The target is a bacterial four-helix bundle protein.

Target sequence: MGEEKENVVCDKSYAFALRIVKLYKFLTEEQKEFVLAKQLLRSGTSIGANVEEAIAASSKADFVHKLNIAAKEARETSYWLRLLKDSQYLPEKAFDSIHEDCMQVRKIISKILITMKANS

Starting nanobody (VHH), numbered sequentially along the chain: QLQLVESGGGLVQPGGSLRLSCEASGSLSNVIFAAWYRQAPGKQRELVAWIIGSSGPKYADSVKGRFTISRDNAKNTVYLQMNSLRPEDTAIYYCAAIEYRGGEYKSHWGKGTPVTVSS

Computed backbone of the complex, before any changes:
């Protein structure tokens, strides 16, 4: 029985969700931005939620479907982060850090999807 | 440079069993996704079993209850136990893995091991 802790996709997407929650608090409490912040919170935390659902899936089709949703949420989250930076609500250093985390989650999801769909 | 080498294929009668091994050239601790695929003559390569995360192994409907995927990190090996084999299981079986290393995700494939199920 393996006890291998190999859940990089789960770990990274959950850690990212925690950072998104912290960013949401910064945006609402210090920047007084509420509308874009809610969009960011929804999309940013949905990545990990859909990853968890994919891990629990019993069929290949459902697994791929949930990961595709997670990938779409990650692309949307990147959009909100860029918009918040370019609109001066998110400082550049903070953006660089959390956006890199978002890109890492996107990369692992994409690699899994590509590998699963590989044809000879 | 993770390399995967499959073994254990061969000729077996219907109803028989085979255990395929996929030996990795390095530690599986950085492997976040491990899977077995197969390609039958004239067909597309299909995913038959995979392991991702702590949720346990997953299977295609065509092999559920007959095939078991597992990994042995001490031996750096991924296994596919195939029971109750049928002629339609005849294929070349491939091992695949996604390795996370140095901030990059890399897919690795073995060269395959042929399995023939025939009377």
């Amino acid at each position: 029985m393996g006890e291998e802790k190999e859940n990089v996709v789960c770990d990274k997407s959950y850690a990212f969700a925690l950072r998104i929650v912290k960013l949401y608090k910064f945006l609402t409490e210090e920047q007084k931005e509420f509308v874009l912040a809610k969009q960011l919170l929804r999309s940013g935390t949905s990545i990990g939620a859909n990853v968890e659902e994919a891990i629990a899936a019993s069929s290949k089709a459902d697994f791929v479907h949930k990961l595709n949703i997670a990938a779409k949420e990650a692309r949307e989250t990147s959009y909100w982060l860029r918009l918040l930076k370019d609109s001066q609500y998110l400082p550049e250093k903070a953006f660089d850090s959390i956006h890199e985390d978002c890109m890492q989650v996107r990369k692992i999801i994409s690699k899994i999807l590509i590998t699963m769909k590989a044809n000879s | 440079q993770l390399q995967l080498v499959e073994s254990g294929g061969g000729l077996v009668q219907p109803g028989g069993s085979l255990r395929l091994s996929c030996e990795a050239s390095g530690s599986l601790s950085n492997v976040i996704f491990a899977a077995w695929y197969r390609q039958a003559p004239g067909k597309q390569r299909e995913l038959v079993a995979w392991i991702i995360g702590s949720s346990g192994p997953k299977y295609a409907d065509s092999v559920k209850g007959r095939f078991t995927i597992s990994r042995d990190n001490a031996k750096n090996t991924v296994y596919l136990q195939m029971n109750s084999l049928r002629p339609e299981d005849t294929a070349i079986y491939y091992c695949a893995a996604i390795e996370y290393r140095g901030g990059e995700y890399k897919s690795h494939w073995g060269k395959g091991t042929p399995v023939t199920v025939s009377s």

All structures and binding effects described here are computed predictions, not experimental measurements.

## Mutant 1: Y59Q+I98Y

In the starting binder, Y59 of CDR2 has no steady partner, while I98 of CDR3 rests against the target's helical K111, I112 and T115. With Y59Q+I98Y, predicted affinity falls sharply. No reliable complex emerges; tyrosine may be too bulky at 98, but the two mutations cannot be separated.

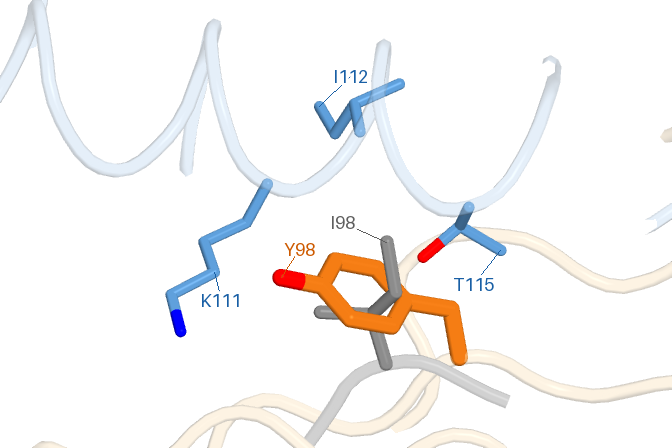
I98Y beside target K111, I112 and T115, with the old side chain gray, the new one orange and target residues blue. The close-ups each come from a single predicted structure, whose polar contacts are dashed; the text follows the consensus of the predictions, so the two can differ.

## Mutant 2: S54G+Y59E+I98V

The same two positions change, along with CDR2 residue S54, which grazes target E6 and N7. The mutant ranks far worse than the baseline. Its placement is uncertain, though valine might leave a gap against the helix that isoleucine fills.

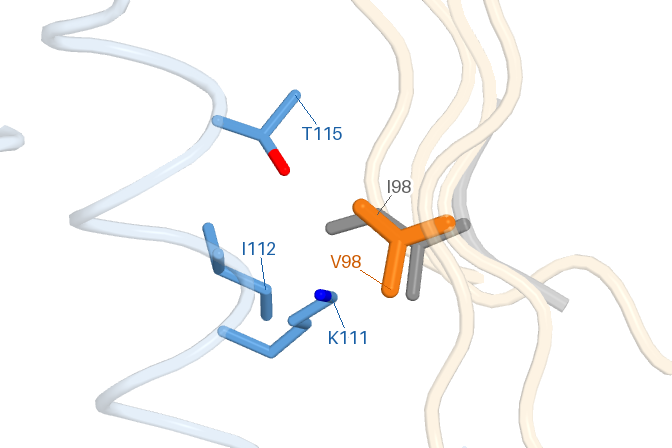
I98V with target K111, I112 and T115.

## Mutant 3: S55A+Y59L

In CDR2, S55 skims target I55, and Y59 lacks a steady contact. Replacing both leaves the ranking about level. A55 lightly touches target N7 and I55, and L59 brushes target S58, suggesting that neither original side chain is essential.

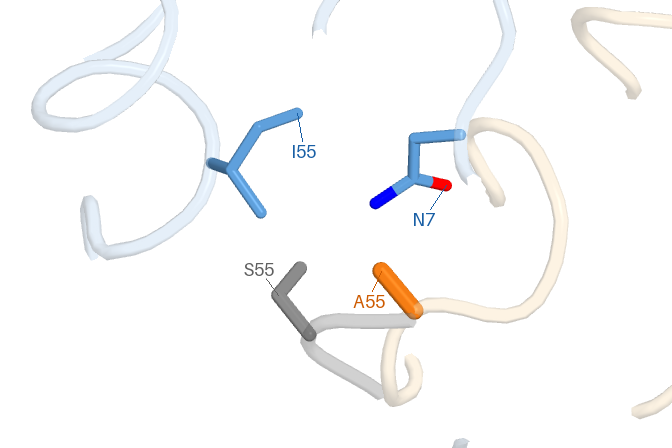
S55A near target N7 and I55.

## Mutant 4: I52F+G53Y+Y59F

Binder I52 sits against the hydrophobic target residues I55, F63 and I112, and G53 skirts target E6 and N7. Making both aromatic, alongside Y59F, lowers predicted affinity greatly. No dependable pose results, and crowding by the added CDR2 rings is one plausible cause.

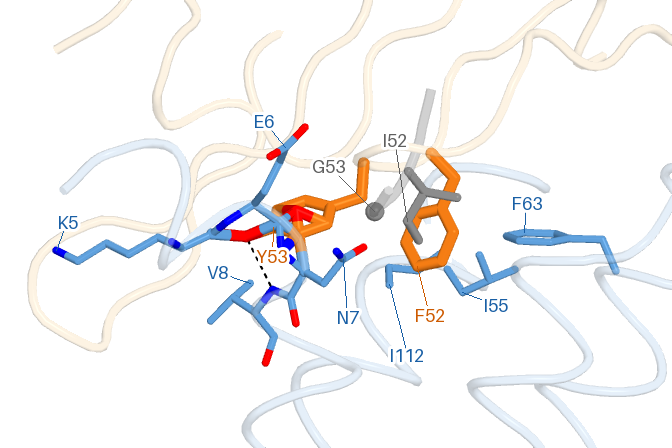
I52F+G53Y among target E6, N7, I55, F63 and I112.

## Mutant 5: S54P+I98Q+Y105M

Binder I98 and Y105 together cover the target helix at K107, I108, K111, I112 and T115, while S54 borders the target's N-terminal loop. This mutant scores far below the baseline and cannot be placed with confidence. Lost hydrophobic and aromatic coverage could be responsible, as could a proline constraining CDR2.

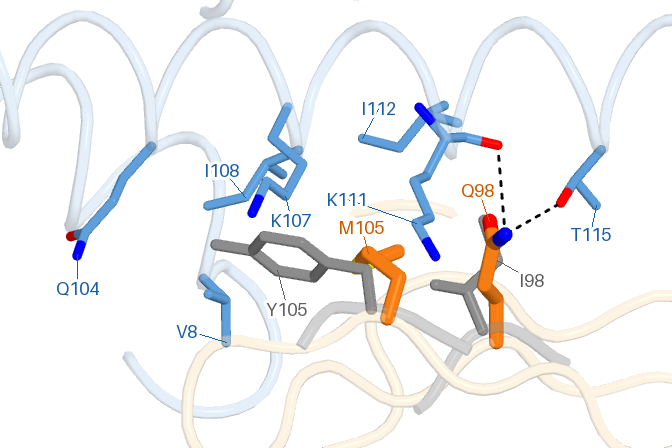
I98Q+Y105M facing target K107, I108, K111, I112 and T115.

## Mutant 6: I32L+F33V+Y100G

In CDR1, I32 meets target V8 and I108, and F33 covers target I112, T115 and M116; CDR3's Y100 leans on target K12. The combination underperforms severely in silico. Its binding geometry is unresolved, but removing two rings probably sacrifices buried surface.

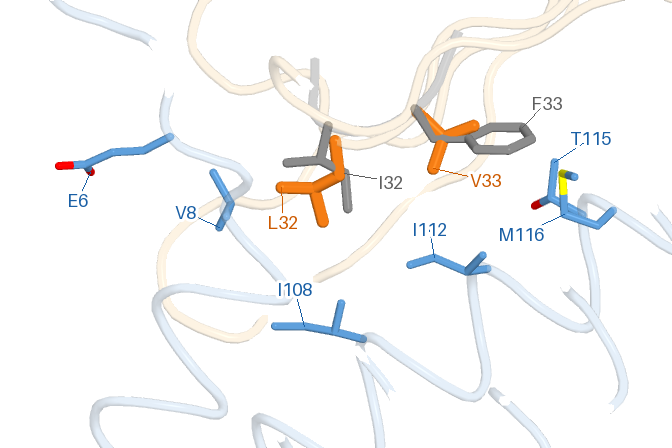
I32L+F33V with target V8, I108, I112, T115 and M116.

## Mutant 7: S54L

S54L replaces the serine at the fringe of target E6 and N7. Predicted affinity is essentially unchanged, and the starting design remains the baseline. Leucine lies along target E4, K5 and E6, a charged stretch that presumably offers little reward for hydrophobic bulk.

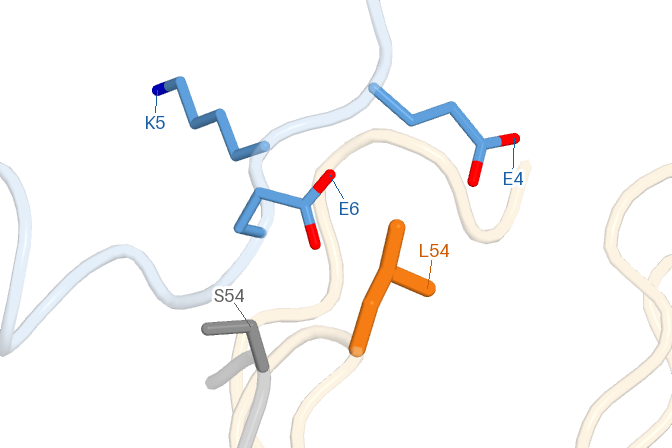
S54L beside target E4, K5 and E6, with the old binder laid onto the new pose.

## Mutant 8: I52V

I52V trims one carbon from the side chain touching target I55, F63 and I112. The mutant ranks better and becomes the baseline. V52 keeps target I55 and F63, loses I112, and now contacts N7, including through a backbone hydrogen bond. The shorter side chain may let CDR2 settle closer to the target's N-terminal loop.

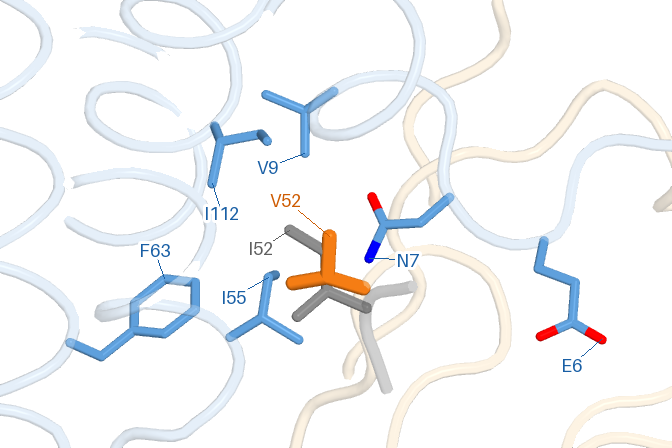
I52V among target N7, I55, F63 and I112.

## Mutant 9: G53Y

G53Y, now tested alone, adds a ring where the binder only brushes target E6 and N7. Predicted affinity drops steeply. No convincing pose remains, which suggests that this position needs glycine's small size or backbone freedom. The same mutation could account for mutant 4.

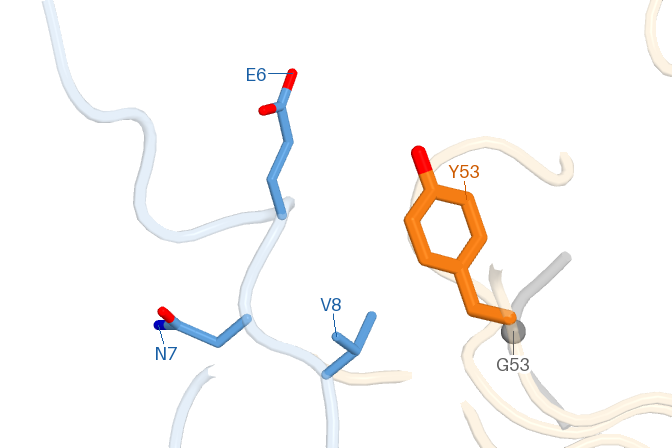
G53Y next to target E6, N7 and V8.

## Mutant 10: I32V+G56P

In the baseline, binder I32 contacts target V8, I108 and I112, whereas G56 of CDR2 has no lasting partner. I32V+G56P outperforms it in silico, and both mutations are carried forward. V32 retains target V8 and I108, P56 makes no steady contact, and framework R45 reaches target S120. A better CDR1 fit or a stiffer CDR2 could explain the gain.

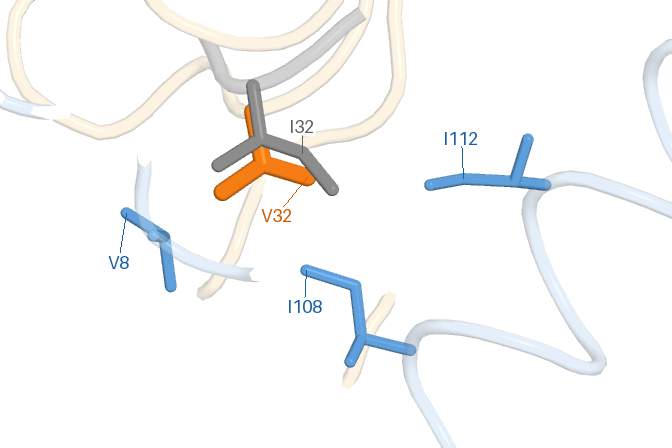
I32V with target V8, I108 and I112.

## Mutant 11: F33P+S55Y+G103S

Binder F33 covers target I112, T115 and M116. S55 now hydrogen-bonds to target N7 and touches I55, and the backbone of CDR3's G103 bonds to target Q104. Mutating all three ranks far worse, leaving no trustworthy complex. Proline removes an aromatic contact and may distort CDR1, although either accompanying mutation could contribute.

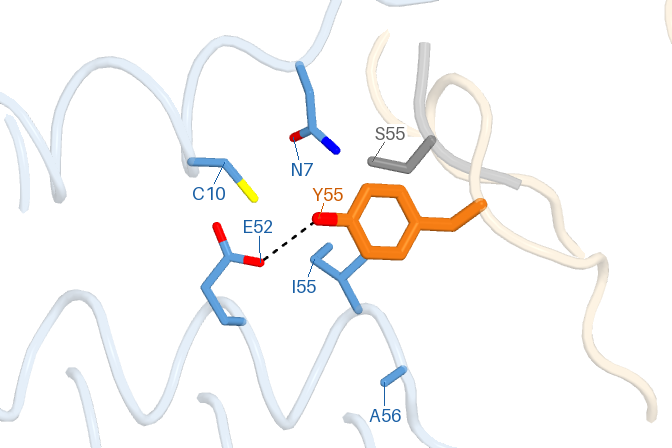
S55Y near target N7, E52, I55 and A56.

## Mutant 12: F33Q+S54K+K58W

Besides F33, this mutant alters binder S54, now hydrogen-bonded to the target's E6 backbone, and K58, which bonds to the backbone of target I55 and A57 and rests against I55 and F63. It scores far below the baseline. Without a reliable pose, the combined loss of hydrophobic contact and hydrogen bonds is only a likely explanation.

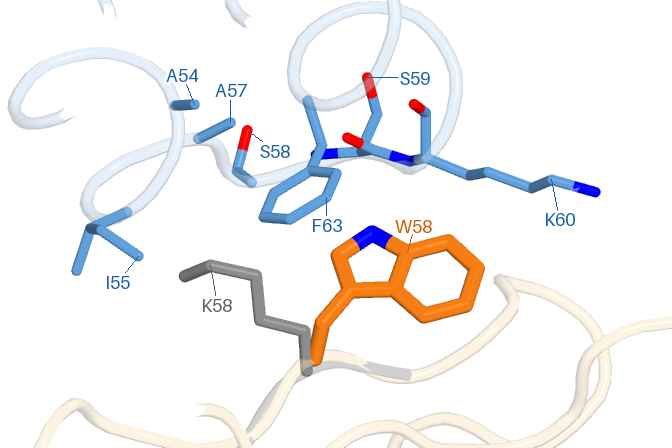
K58W near target I55, A57 and F63, with the mutant laid onto the earlier design's pose.

## Mutant 13: S55G+Y100D+E104D

Binder S55 engages target N7 and I55, Y100 only grazes target K12 and Q104, and CDR3's E104 forms a salt bridge with target K107. Predicted affinity rises when all three are replaced, making this the baseline.

G55 and D100 merely skim target N7 and V8, respectively, and D104 has no steady partner. Binder P56 gains contact with target I55, while R45 loses target S120 and K58 loses target F63. These mostly reduced contacts do not explain the improvement.

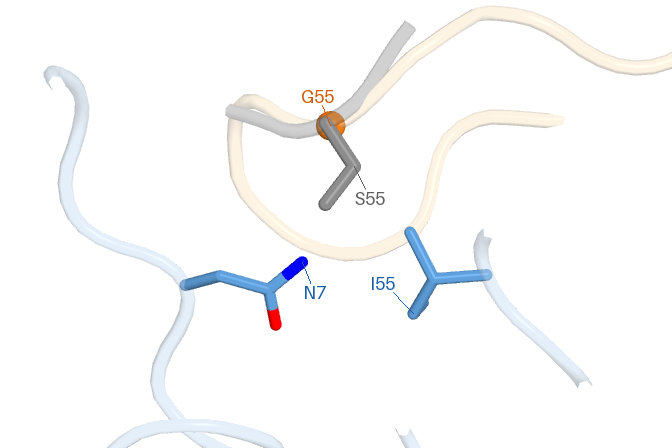
S55G beside target N7 and I55.

## Mutant 14: S54G+G55A+S107G

Binder S54 touches target K5 and bonds to the E6 backbone, G55 brushes target N7, and CDR3's S107 hydrogen-bonds to target T115. The mutant ranks worse. Both new glycines make only glancing contacts, and A55 takes over target I55 from binder P56. Losing the serines' hydrogen bonds is a plausible cost.

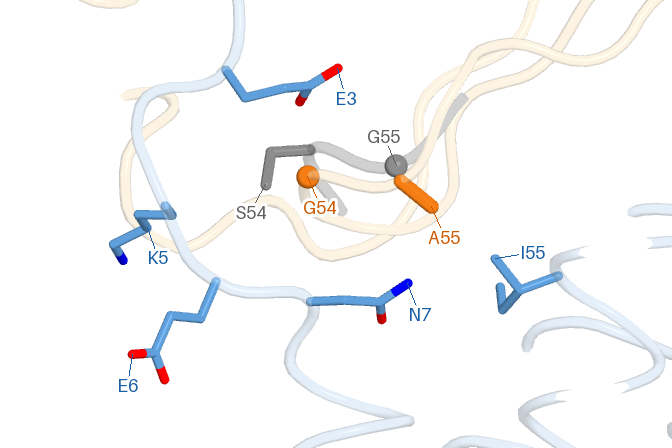
S54G+G55A with target K5, E6, N7 and I55.

## Mutant 15: W50F+K58Y+S107M

CDR2's W50 lies against target K60, F63 and M116, K58 bonds to the target backbone at I55 and A57, and S107 bonds to target T115. Predicted affinity falls by a wide margin.

F50 keeps the same partners, and Y58 even adds contacts, including a bond to the target's A54 backbone. However, M107 touches target T115 without a hydrogen bond, and framework L47 and K64 lose target K60 and S58, respectively. These losses may outweigh the additions, though no single mutation can be blamed.

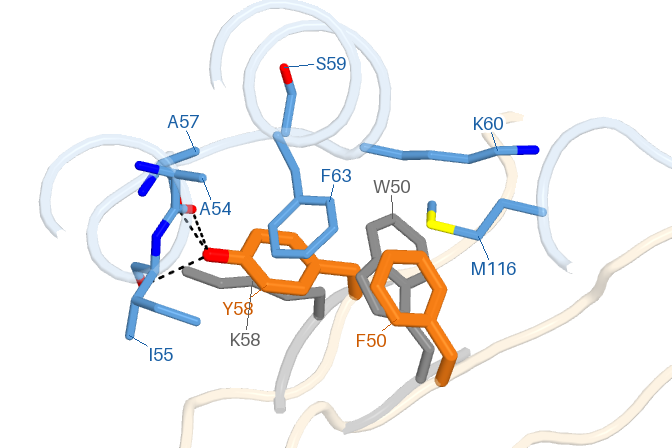
W50F+K58Y among target A54, I55, A57, K60, F63 and M116.

## Mutant 16: K106D

K106D reverses the charge of a CDR3 residue that scarcely reaches target K111. It scores on a par with the baseline and is not retained. D106 has no steady contact, binder D104 gains a salt bridge to target K107, and Y105 gains a backbone hydrogen bond to target K111. Binder S54 loses target K5, so the shifts may offset one another.

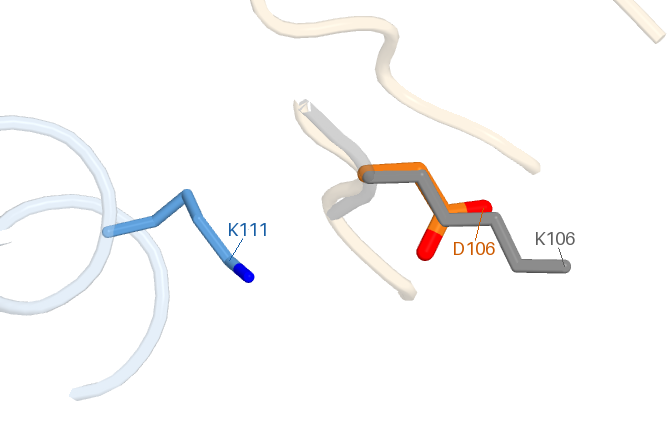
K106D near target K111.

## The resulting design

The best design is mutant 13, which carries I32V+I52V+S55G+G56P+Y100D+E104D. It ranks far better than the start, and its interface is predicted with moderate confidence.

Final sequence: QLQLVESGGGLVQPGGSLRLSCEASGSLSNVVFAAWYRQAPGKQRELVAWIVGSGPPKYADSVKGRFTISRDNAKNTVYLQMNSLRPEDTAIYYCAAIEDRGGDYKSHWGKGTPVTVSS

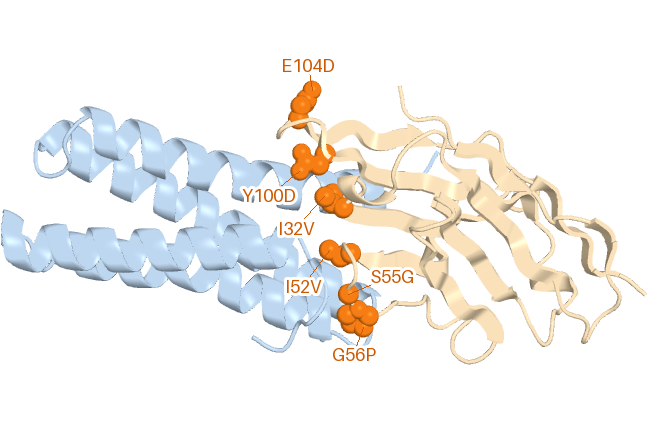
The final complex, with the target pale blue, the binder pale orange and side chains that differ from the start as orange spheres.

The predictions favor hydrophobic coverage of the target helix from K107 to M116, supplied by the binder's aromatic F33 and Y105 and branched V32 and I98. Binder L47 and W50 extend this surface over target K60 and M116, with W50 also meeting F63. Against target I55 and F63, a compact valine at binder position 52 is preferred, the only gain traced to a single mutation.

Around this core, the models favor hydrogen bonds, many to the target backbone: binder S54 to E6, K58 to I55 and A57, K64 to S58, and Y37 to T115. The small, polar binder S107 also bonds to target T115. Glycines at binder positions 53 and 55, with proline at 56, appear to suit CDR2.

The clearest change to avoid is a bulky ring at binder position 53. Every mutant altering F33, W50, K58, I98, Y105 or S107 also ranks lower, although these were tested only in combinations. Overall, the predictions favor an intact hydrophobic core with small residues around it, and extra contacts alone do not ensure higher predicted affinity.